Antibody mutations against the protease Prp

An aspartate sits beside a glutamate on a helix of Prp, a ribosomal processing cysteine protease from Eubacteriales, forming an acidic patch near leucine and valine side chains. The binder is an antibody Fv, numbered sequentially along each chain. All structures and binding effects here come from computer prediction, not laboratory measurement.

Target: MTKIRFTLKSGQPVSFLMEGHAGAGLSGNDIVCAALSSAAYMAANTITDVMGVRADAAVSDARFSLSLPDDTPREAIQVMEGLRLHFVQLEDQYPASIQLENTEV

Starting design: VH: EVQLQQSGAELVKPGASVKLSCKASGYTSTIYRVYWVKQRPGQGPEWIGEIIPEDGETKFNEKFKSKATLTVDKSSSTAYIQLSSLTSEDSAVYYCSSRLLGLTQLGKKIYWGQGTTLTVSS VL: DVVMTQTPKFLLVSAGDRVTITCKASQSVDLRLAWYQQKPGQSPKLLIYYLYLRATGVPDRFTGSGYGTDFTFTISAVQAEDLAVYFCQQSYSKPRTFGGGTKLEIK

Folding the sequences together gives this model.
């Protein structure tokens, strides 16, 4: 079970936190966890490395977080929204593997 | 392209049972769930329940749990709904709907059958 | 069950008019709100899913918006071919439930 929480500001995602399986799965057969992690890395790297946004990113064995600063360009927020919609679609297909929450602040 | 072909219209008497079919064609190996919907004239649709073709697992709207039975024949890619103890309240158009499963699908694709009209009349 | 309250029940408009249809859910349905079009004698057609995403091939004049429990569907410039019944549908909880529908007619 991978738990994902997006924090929204005026309906727009400004952070996510992903917790759970560290990629091992039952018998190493955790393609859903790999798909979630790969998409999260792609979004985070696009925002930080390609767009140069100074986001607060942290990765550990069972935890991946990204927080966007207040002055984040609209284009970077759109990358985060693309990630959120992708994860919503994956949760709909794999509801036993993914628990996704969206919290407005 | 997935297509859902439903069986023809039915005229039945009160108290009878009827079995309606929904045959999938095209790339059916990726169909994840089949939904059934009831729609009476001038009313919004009502979700009856769903079946997962892979293992036959079902979930129902409690309103229909004693009325409807959902099954699937994987060899013919056909889903069925059986409606029992028919009354005039069961007269409606019945739709099947399904969607694909996959990590790499673009967009959301939901397929609908053409509907089967059921008339319960004495 | 999540009750979807849809308004208005009926609209008669001219081609080119802007149409607004609303749905109110009895509880939050998060992103899991869809809008369907049903033309006379046809099966439902998905127009909008996840609040605001257009399904493949759906024209830009159809838009969805909303948050929490209050949702809006808009046709920016109605065309003659848009004659249909429109309804919202939540897929957050089972049973999945639909709004009562809005019949749109064009002069």
């Amino acid at each position: 079970m991978t738990k994902i929480r997006f924090t929204l500001k005026s309906g727009q995602p400004v952070s996510f936190l992903m917790e759970g399986h560290a990629g091992a799965g039952l018998s190493g057969n955790d393609i859903v966890c790999a798909a979630l992690s790969s998409a999260a890395y792609m979004a985070a790297n696009t925002i930080t490395d390609v767009m140069g946004v100074r986001a607060d990113a942290a990765v550990s064995d069972a935890r991946f977080s990204l927080s966007l600063p207040d002055d984040t360009p609209r284009e970077a927020i759109q990358v985060m929204e693309g990630l959120r919609l992708h994860f919503v679609q994956l949760e709909d297909q794999y509801p036993a593997s993914i628990q996704l929450e969206n919290t407005e602040v | 392209e997935v297509q859902l072909q439903q069986s023809g219209a039915e005229l039945v008497k009160p108290g009878a049972s009827v079995k309606l079919s929904c045959k999938a064609s095209g790339y059916t190996s990726t169909i994840y769930r089949v939904y059934w919907v009831k729609q009476r004239p001038g009313q919004g649709p009502e979700w009856i329940g769903e079946i997962i073709p892979e293992d036959g697992e079902t979930k129902f709207n409690e309103k229909f749990k004693s009325k409807a039975t959902l099954t699937v024949d994987k060899s013919s890619s056909t889903a069925y709904i059986q409606l029992s103890s028919l009354t005039s309240e069961d007269s409606a158009v019945y739709y099947c709907s399904s969607r694909l499963l996959g990590l790499t699908q673009l967009g959301k694709k939901i397929y609908w059958g053409q509907g089967t009209t059921l008339t319960v009349s004495s | 069950d999540v009750v979807m309250t849809q308004t208005p029940k009926f609209l008669l408009v001219s081609a080119g008019d802007r149409v607004t249809i609303t749905c109110k859910a009895s509880q939050s349905v998060d992103l899991r709100l869809a809008w369907y079009q049903q033309k006379p004698g046809q099966s439902p057609k998905l127009l909008i899913y996840y609040l605001y995403l257009r399904a493949t091939g759906v024209p830009d004049r159809f838009t969805g918006s909303g948050y929490g429990t209050d949702f809006t569907f808009t046709i920016s410039a109605v065309q003659a071919e848009d004659l249909a019944v429109y309804f919202c549908q939540q897929s957050y909880s089972k049973p999945r439930t639909f709004g009562g529908g809005t019949k749109l007619e064009i002069k």

The starting design is the first running best, and the model cannot place it reliably on the target.

The first design combines heavy-chain R33L+R99Y with light-chain L53F, in CDR-H1, H3 and L2. The old residues have no dependable contacts to assign. Where does this variant stand relative to the running best?

Prediction: Behind it. Its placement is also uncertain, so contacts cannot explain the decline.

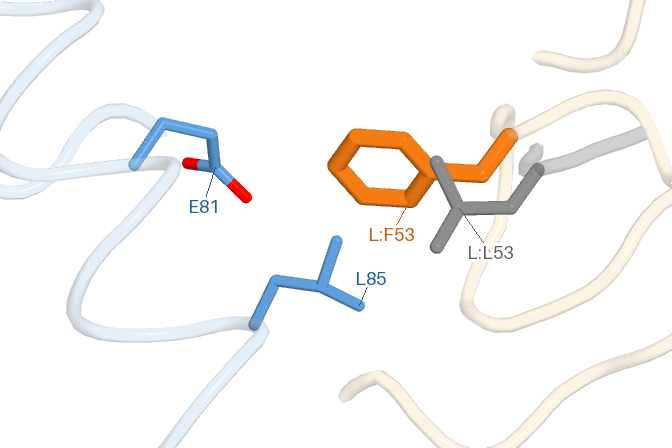
Light-chain L53F near target E81 and L85, with the old side chain gray, the new one orange and target residues blue. In every panel, a dashed line is a polar contact in that particular model; some don't hold up in repeat predictions, and the text doesn't count them.

Light-chain S91R replaces a CDR-L3 serine whose contacts are likewise unknown. How does this variant fare against the target?

Prediction: It fares better, and S91R is carried forward. The arginine makes no consistent target contact, so its benefit may be indirect, perhaps through the shape of neighboring loops.

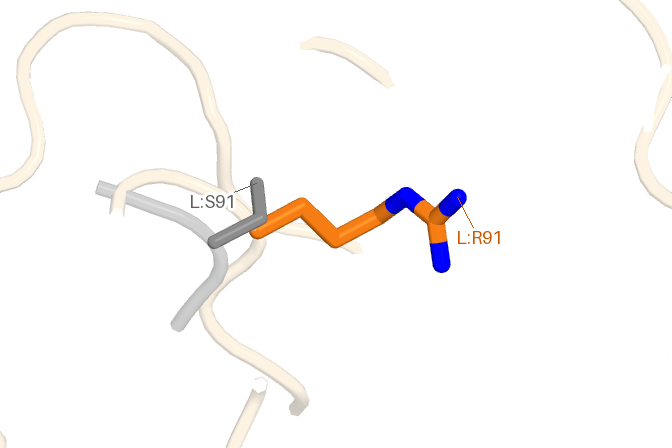
Light-chain S91R, with no target residue close enough to draw.

Heavy-chain L106R comes with light-chain Y50I+L53E. L106, in CDR-H3, has no stable contact. In CDR-L2, Y50 lies against target L85, V88, Q89 and D92 and hydrogen-bonds to D92, while L53 rests on L85. Do these mutations impair predicted binding?

Prediction: Yes, severely, and the model can no longer place the binder reliably. Isoleucine lacks tyrosine's ring and hydroxyl, and glutamate brings charge to a hydrophobic contact. Either could hurt, though their effects cannot be separated from that of L106R.

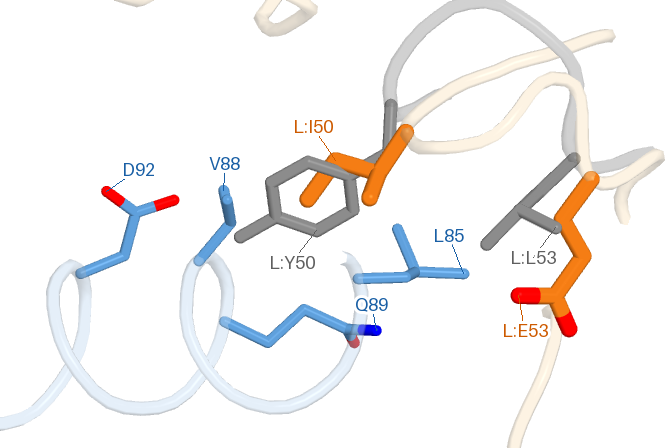
Light-chain Y50I+L53E overlaid on the earlier pose, beside target L85, V88, Q89 and D92.

Heavy-chain E57D+L106F and light-chain Y92R alter CDR-H2, H3 and L3 residues that do not consistently touch the target. Is this variant a stronger binder in the model?

Prediction: Yes, stronger, and all three are kept. F106 grazes target Q89 and Q93, while the other two remain out of steady contact. The ring may add a little packing, but so faint a touch hardly explains the gain.

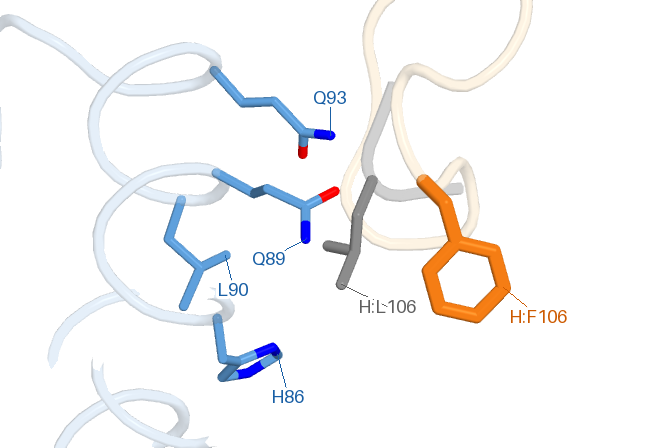
Heavy-chain L106F near target H86, Q89, L90 and Q93.

In heavy-chain T30N+L103K, the CDR-H1 threonine has no regular contact, while the CDR-H3 leucine packs against target I31 and Y94 and hydrogen-bonds to Y94 through its backbone. Could this pair give a tighter computed hold?

Prediction: Yes, a tighter hold, and both are carried forward. Neither new residue engages the target steadily, and heavy-chain G102 loses its backbone hydrogen bond to target Q93. The contacts leave the gain unexplained, but suggest that this CDR-H3 attachment is dispensable.

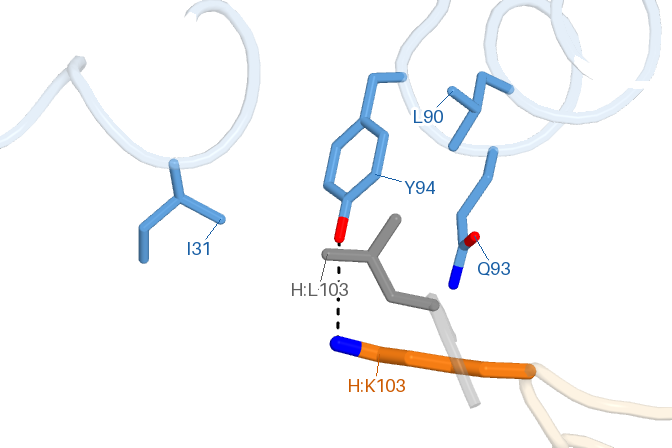
Heavy-chain L103K near target I31, L90, Q93 and Y94.

Light-chain R32K+L53I changes two contact residues. R32, in CDR-L1, forms salt bridges with target E91 and D92, packs against V88 and D92, and hydrogen-bonds to the V88 backbone. L53 touches L85. Where does this variant stand against the running best?

Prediction: Behind it. K32 keeps the salt bridges and V88 packing but loses the hydrogen bond and D92 packing. I53 still touches L85, and light-chain D30 gains contact with target N102. Lysine probably replaces arginine's charge but not its broad, flat guanidinium group, although L53I may also contribute.

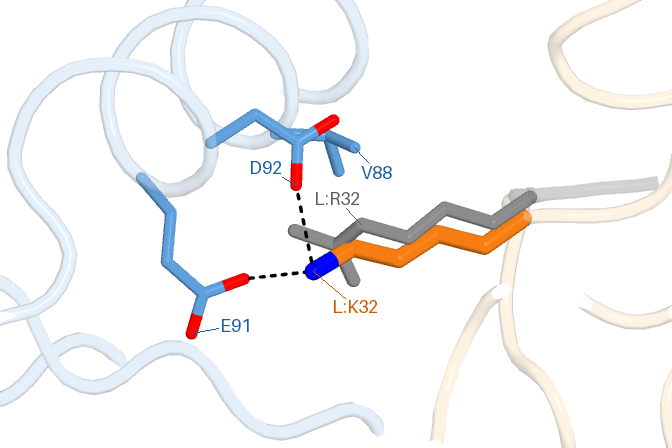
Light-chain R32K beside target V88, E91 and D92.

Light-chain L31M+R32P alters adjacent CDR-L1 residues. L31 nestles against target R84, L85 and V88, while R32 engages V88, E91 and D92. How does this variant fare?

Prediction: Much worse, with no trustworthy placement. Proline cannot form salt bridges and may distort the loop, which is a plausible cause. The effect of methionine alone is unknown.

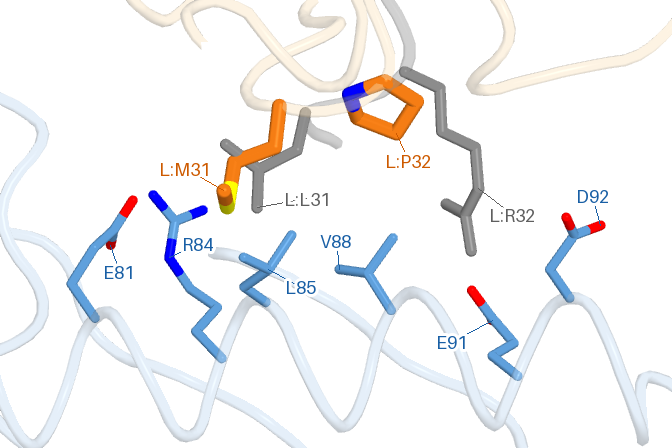
Light-chain L31M+R32P near target E81, R84, L85, V88, E91 and D92.

Heavy-chain K103Q accompanies light-chain L53K. K103 has no lasting contact, and L53 leans on target L85. Does the pair impair predicted binding?

Prediction: Yes, binding is impaired, despite added contacts. Heavy-chain Q103 brushes target Q93, and Q105 packs against Q89 and hydrogen-bonds to H86. Light-chain K53 touches L85 and Q89, and Y52 meets L85. However, light-chain R32 loses its hydrogen bond to the V88 backbone, and Y67 leaves target S10. Those losses, or a charge beside hydrophobic L85, may outweigh the additions.

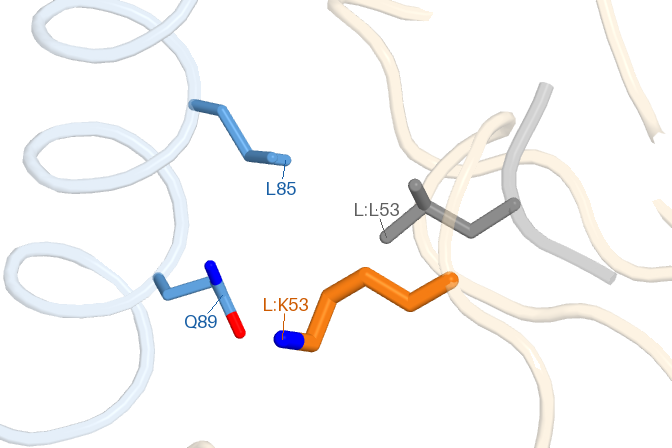
Light-chain L53K beside target L85 and Q89.

Light-chain R32M+Y50Q+L53S replaces the arginine paired with target E91 and D92, the tyrosine that covers L85, V88 and Q89 and hydrogen-bonds to D92, and the leucine on L85. Is this variant a stronger binder in the model?

Prediction: No, far weaker, and its position on the target becomes uncertain. Removing a charge, a ring and a hydrophobic side chain together probably strips away much of the interface.

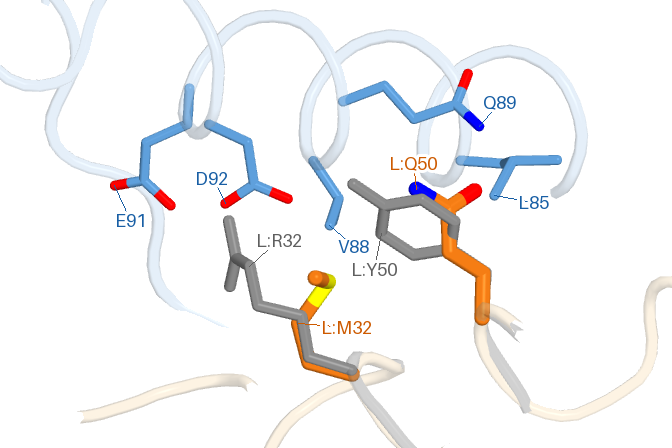
Light-chain R32M+Y50Q overlaid on the earlier pose, beside target L85, V88, Q89, E91 and D92.

Heavy-chain Y32N+G107R and light-chain V29L fall in CDR-H1, H3 and L1, at positions without steady target contact. Could they tighten the computed hold?

Prediction: Yes, the hold is tighter, and all three join the running best. None of the new residues touches the target consistently either. They may adjust the loops, but contacts offer no explanation.

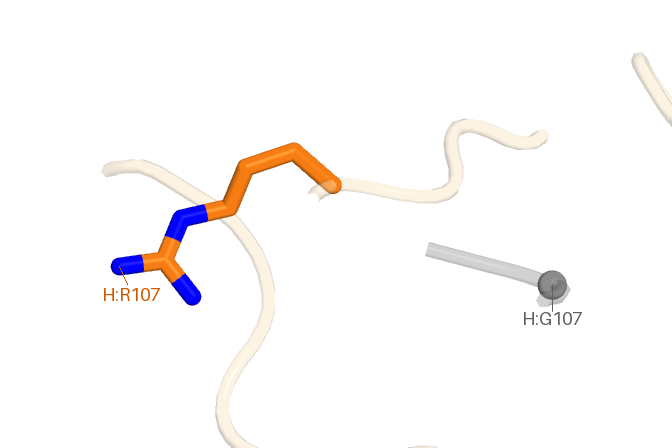
Heavy-chain G107R with the old binder overlaid on the new pose and no target residue close enough to draw.

Heavy-chain S29F is paired with light-chain R32K. S29, in CDR-H1, has no stable contact. R32 now packs against target V88 and D92 and forms salt bridges with E91 and D92. Where does this variant stand relative to the running best?

Prediction: Far behind. K32 retains the salt bridges but loses its packing, while light-chain Y50 gains packing on D92. F29 makes no steady contact. Charge alone seems insufficient at light-chain position 32, though S29F could also do indirect harm.

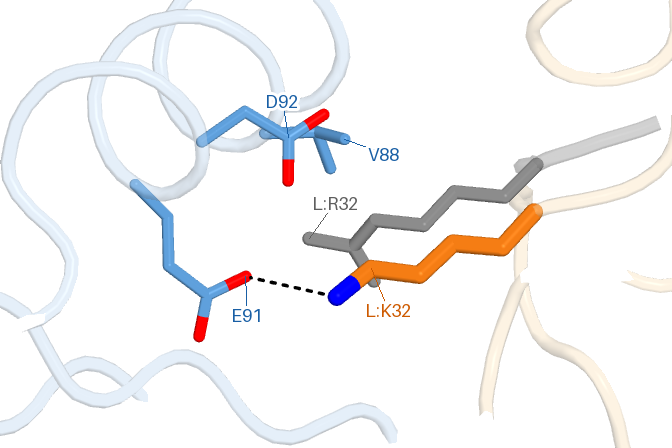
Light-chain R32K near target V88, E91 and D92.

Heavy-chain I52Y+K109P also comes with light-chain R32K. The heavy-chain residues, in CDR-H2 and H3, lack regular contacts, whereas R32 meets target V88, E91 and D92. How does this combination fare?

Prediction: Much worse. K32 keeps the salt bridges and V88 contact, but its packing on D92 passes to light-chain Y50. Neither heavy-chain replacement engages the target. Lysine's poorer fit is a likely factor, and proline may also disturb CDR-H3.

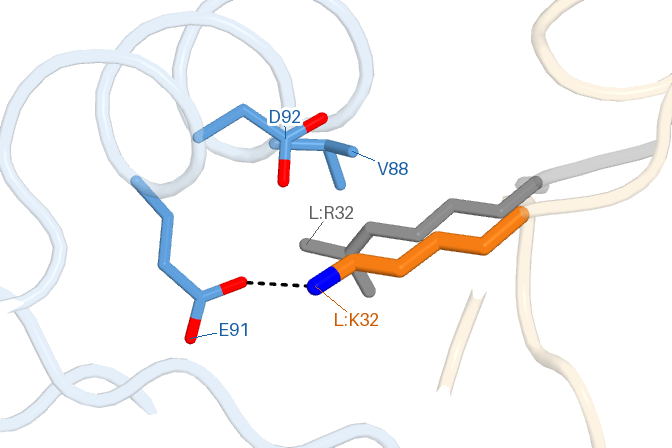
Light-chain R32K with target V88, E91 and D92.

Another design joins heavy-chain G56D+L101P to light-chain R32K. G56 in CDR-H2 and L101 in CDR-H3 have no consistent contacts, and R32 sits against target V88, E91 and D92. Do these mutations impair predicted binding?

Prediction: Yes, greatly. D56 and P101 stay out of steady contact. K32 keeps its salt bridges and V88 contact but again loses D92 packing, and light-chain L31 slips off target L85. The recurring decline points toward R32K, although it is never tested alone.

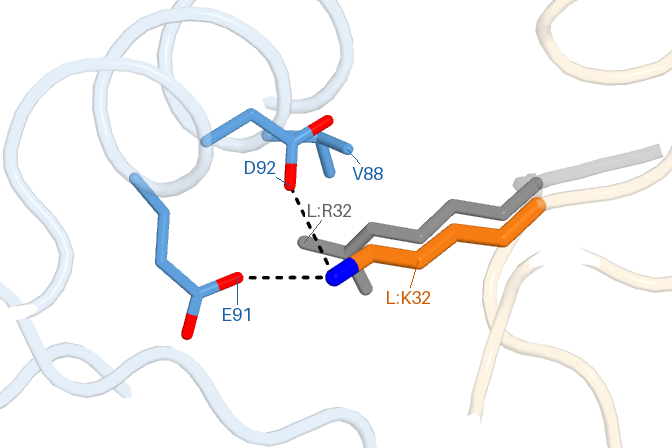
Light-chain R32K next to target V88, E91 and D92.

Heavy-chain D55N+G56D changes two CDR-H2 residues without stable contacts, and light-chain L53I changes the leucine on target L85. Is this variant a stronger binder in the model?

Prediction: No, about equivalent, and the running best stays. I53 preserves the L85 contact, and the heavy-chain pair still makes none. Isoleucine appears to be an adequate hydrophobic substitute, which casts further suspicion on the lysine in R32K+L53I.

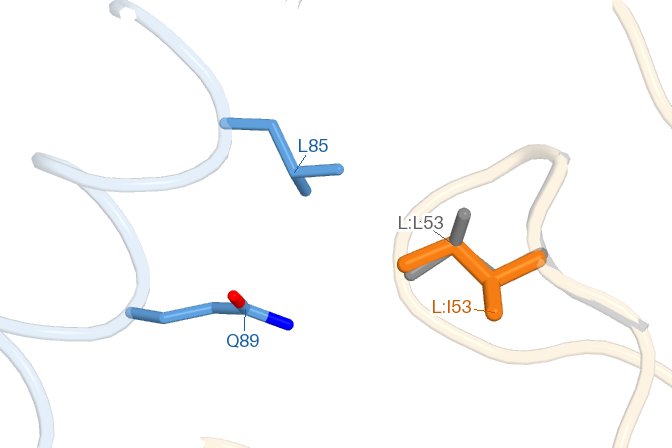
Light-chain L53I beside target L85 and Q89.

Heavy-chain G56D+G102E replaces two glycines. G56 has no steady contact, and G102, in CDR-H3, just brushes target Q93. Could the pair give a tighter computed hold?

Prediction: No, the hold stays similar, and neither mutation is kept. Neither acidic side chain engages the target consistently, suggesting that the faint Q93 contact matters little.

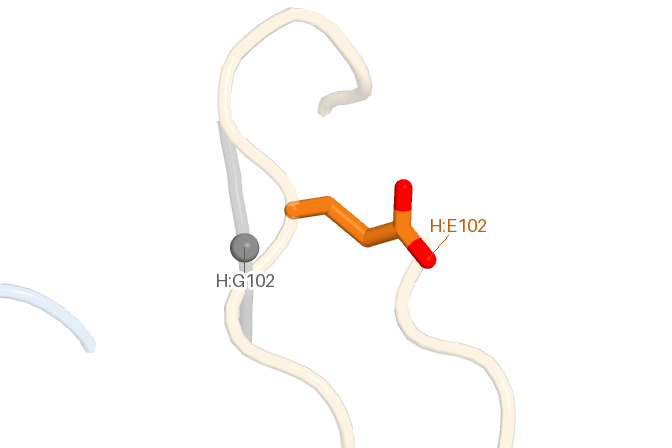
Heavy-chain G102E, with no target residue close enough to draw.

The best design overall carries heavy-chain T30N+Y32N+E57D+L103K+L106F+G107R and light-chain V29L+S91R+Y92R. It is predicted to bind far better than the start, with moderate confidence in the interface. Its main contacts all come from unmutated residues, so the gains are probably indirect.

Final design: VH: EVQLQQSGAELVKPGASVKLSCKASGYTSNINRVYWVKQRPGQGPEWIGEIIPEDGDTKFNEKFKSKATLTVDKSSSTAYIQLSSLTSEDSAVYYCSSRLLGKTQFRKKIYWGQGTTLTVSS VL: DVVMTQTPKFLLVSAGDRVTITCKASQSLDLRLAWYQQKPGQSPKLLIYYLYLRATGVPDRFTGSGYGTDFTFTISAVQAEDLAVYFCQQRRSKPRTFGGGTKLEIK

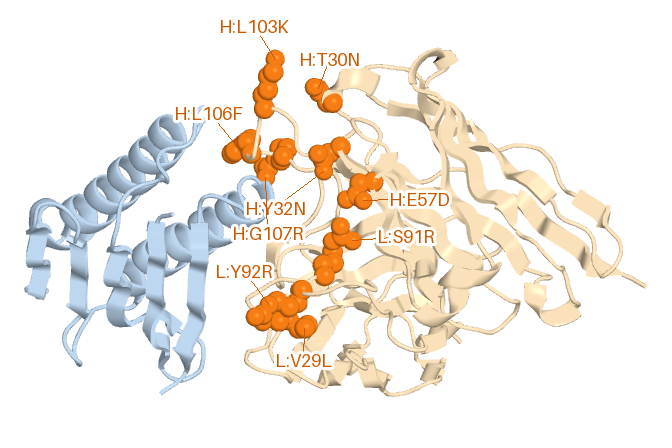
The final complex, with the target pale blue, the binder pale orange and side chains that differ from the start as orange spheres.

The predictions favor a binder that meets the target's helical face mainly through its light chain. At light-chain position 32 they favor arginine, which pairs with target E91 and D92 while packing against V88 and D92. Tyrosine at position 50 suits L85, V88 and Q89 and offers D92 a hydrogen bond. Hydrophobic side chains complete the center, with leucine at 31 against R84, L85 and V88, and leucine or isoleucine at 53 against L85.

Around the edge, light-chain Y52 packs against and hydrogen-bonds to target E81, D30 meets N102, and framework Y67 lies on S10, G11 and E104. Heavy-chain Q105 touches target Q89. These positions are never mutated, so their preferences remain open.

The predictions disfavor designs that replace light-chain R32, even with lysine, remove the Y50 ring, or put a charged or small polar residue at position 53. Each of these changes comes with other mutations, so the warnings rest on recurring patterns rather than isolated tests.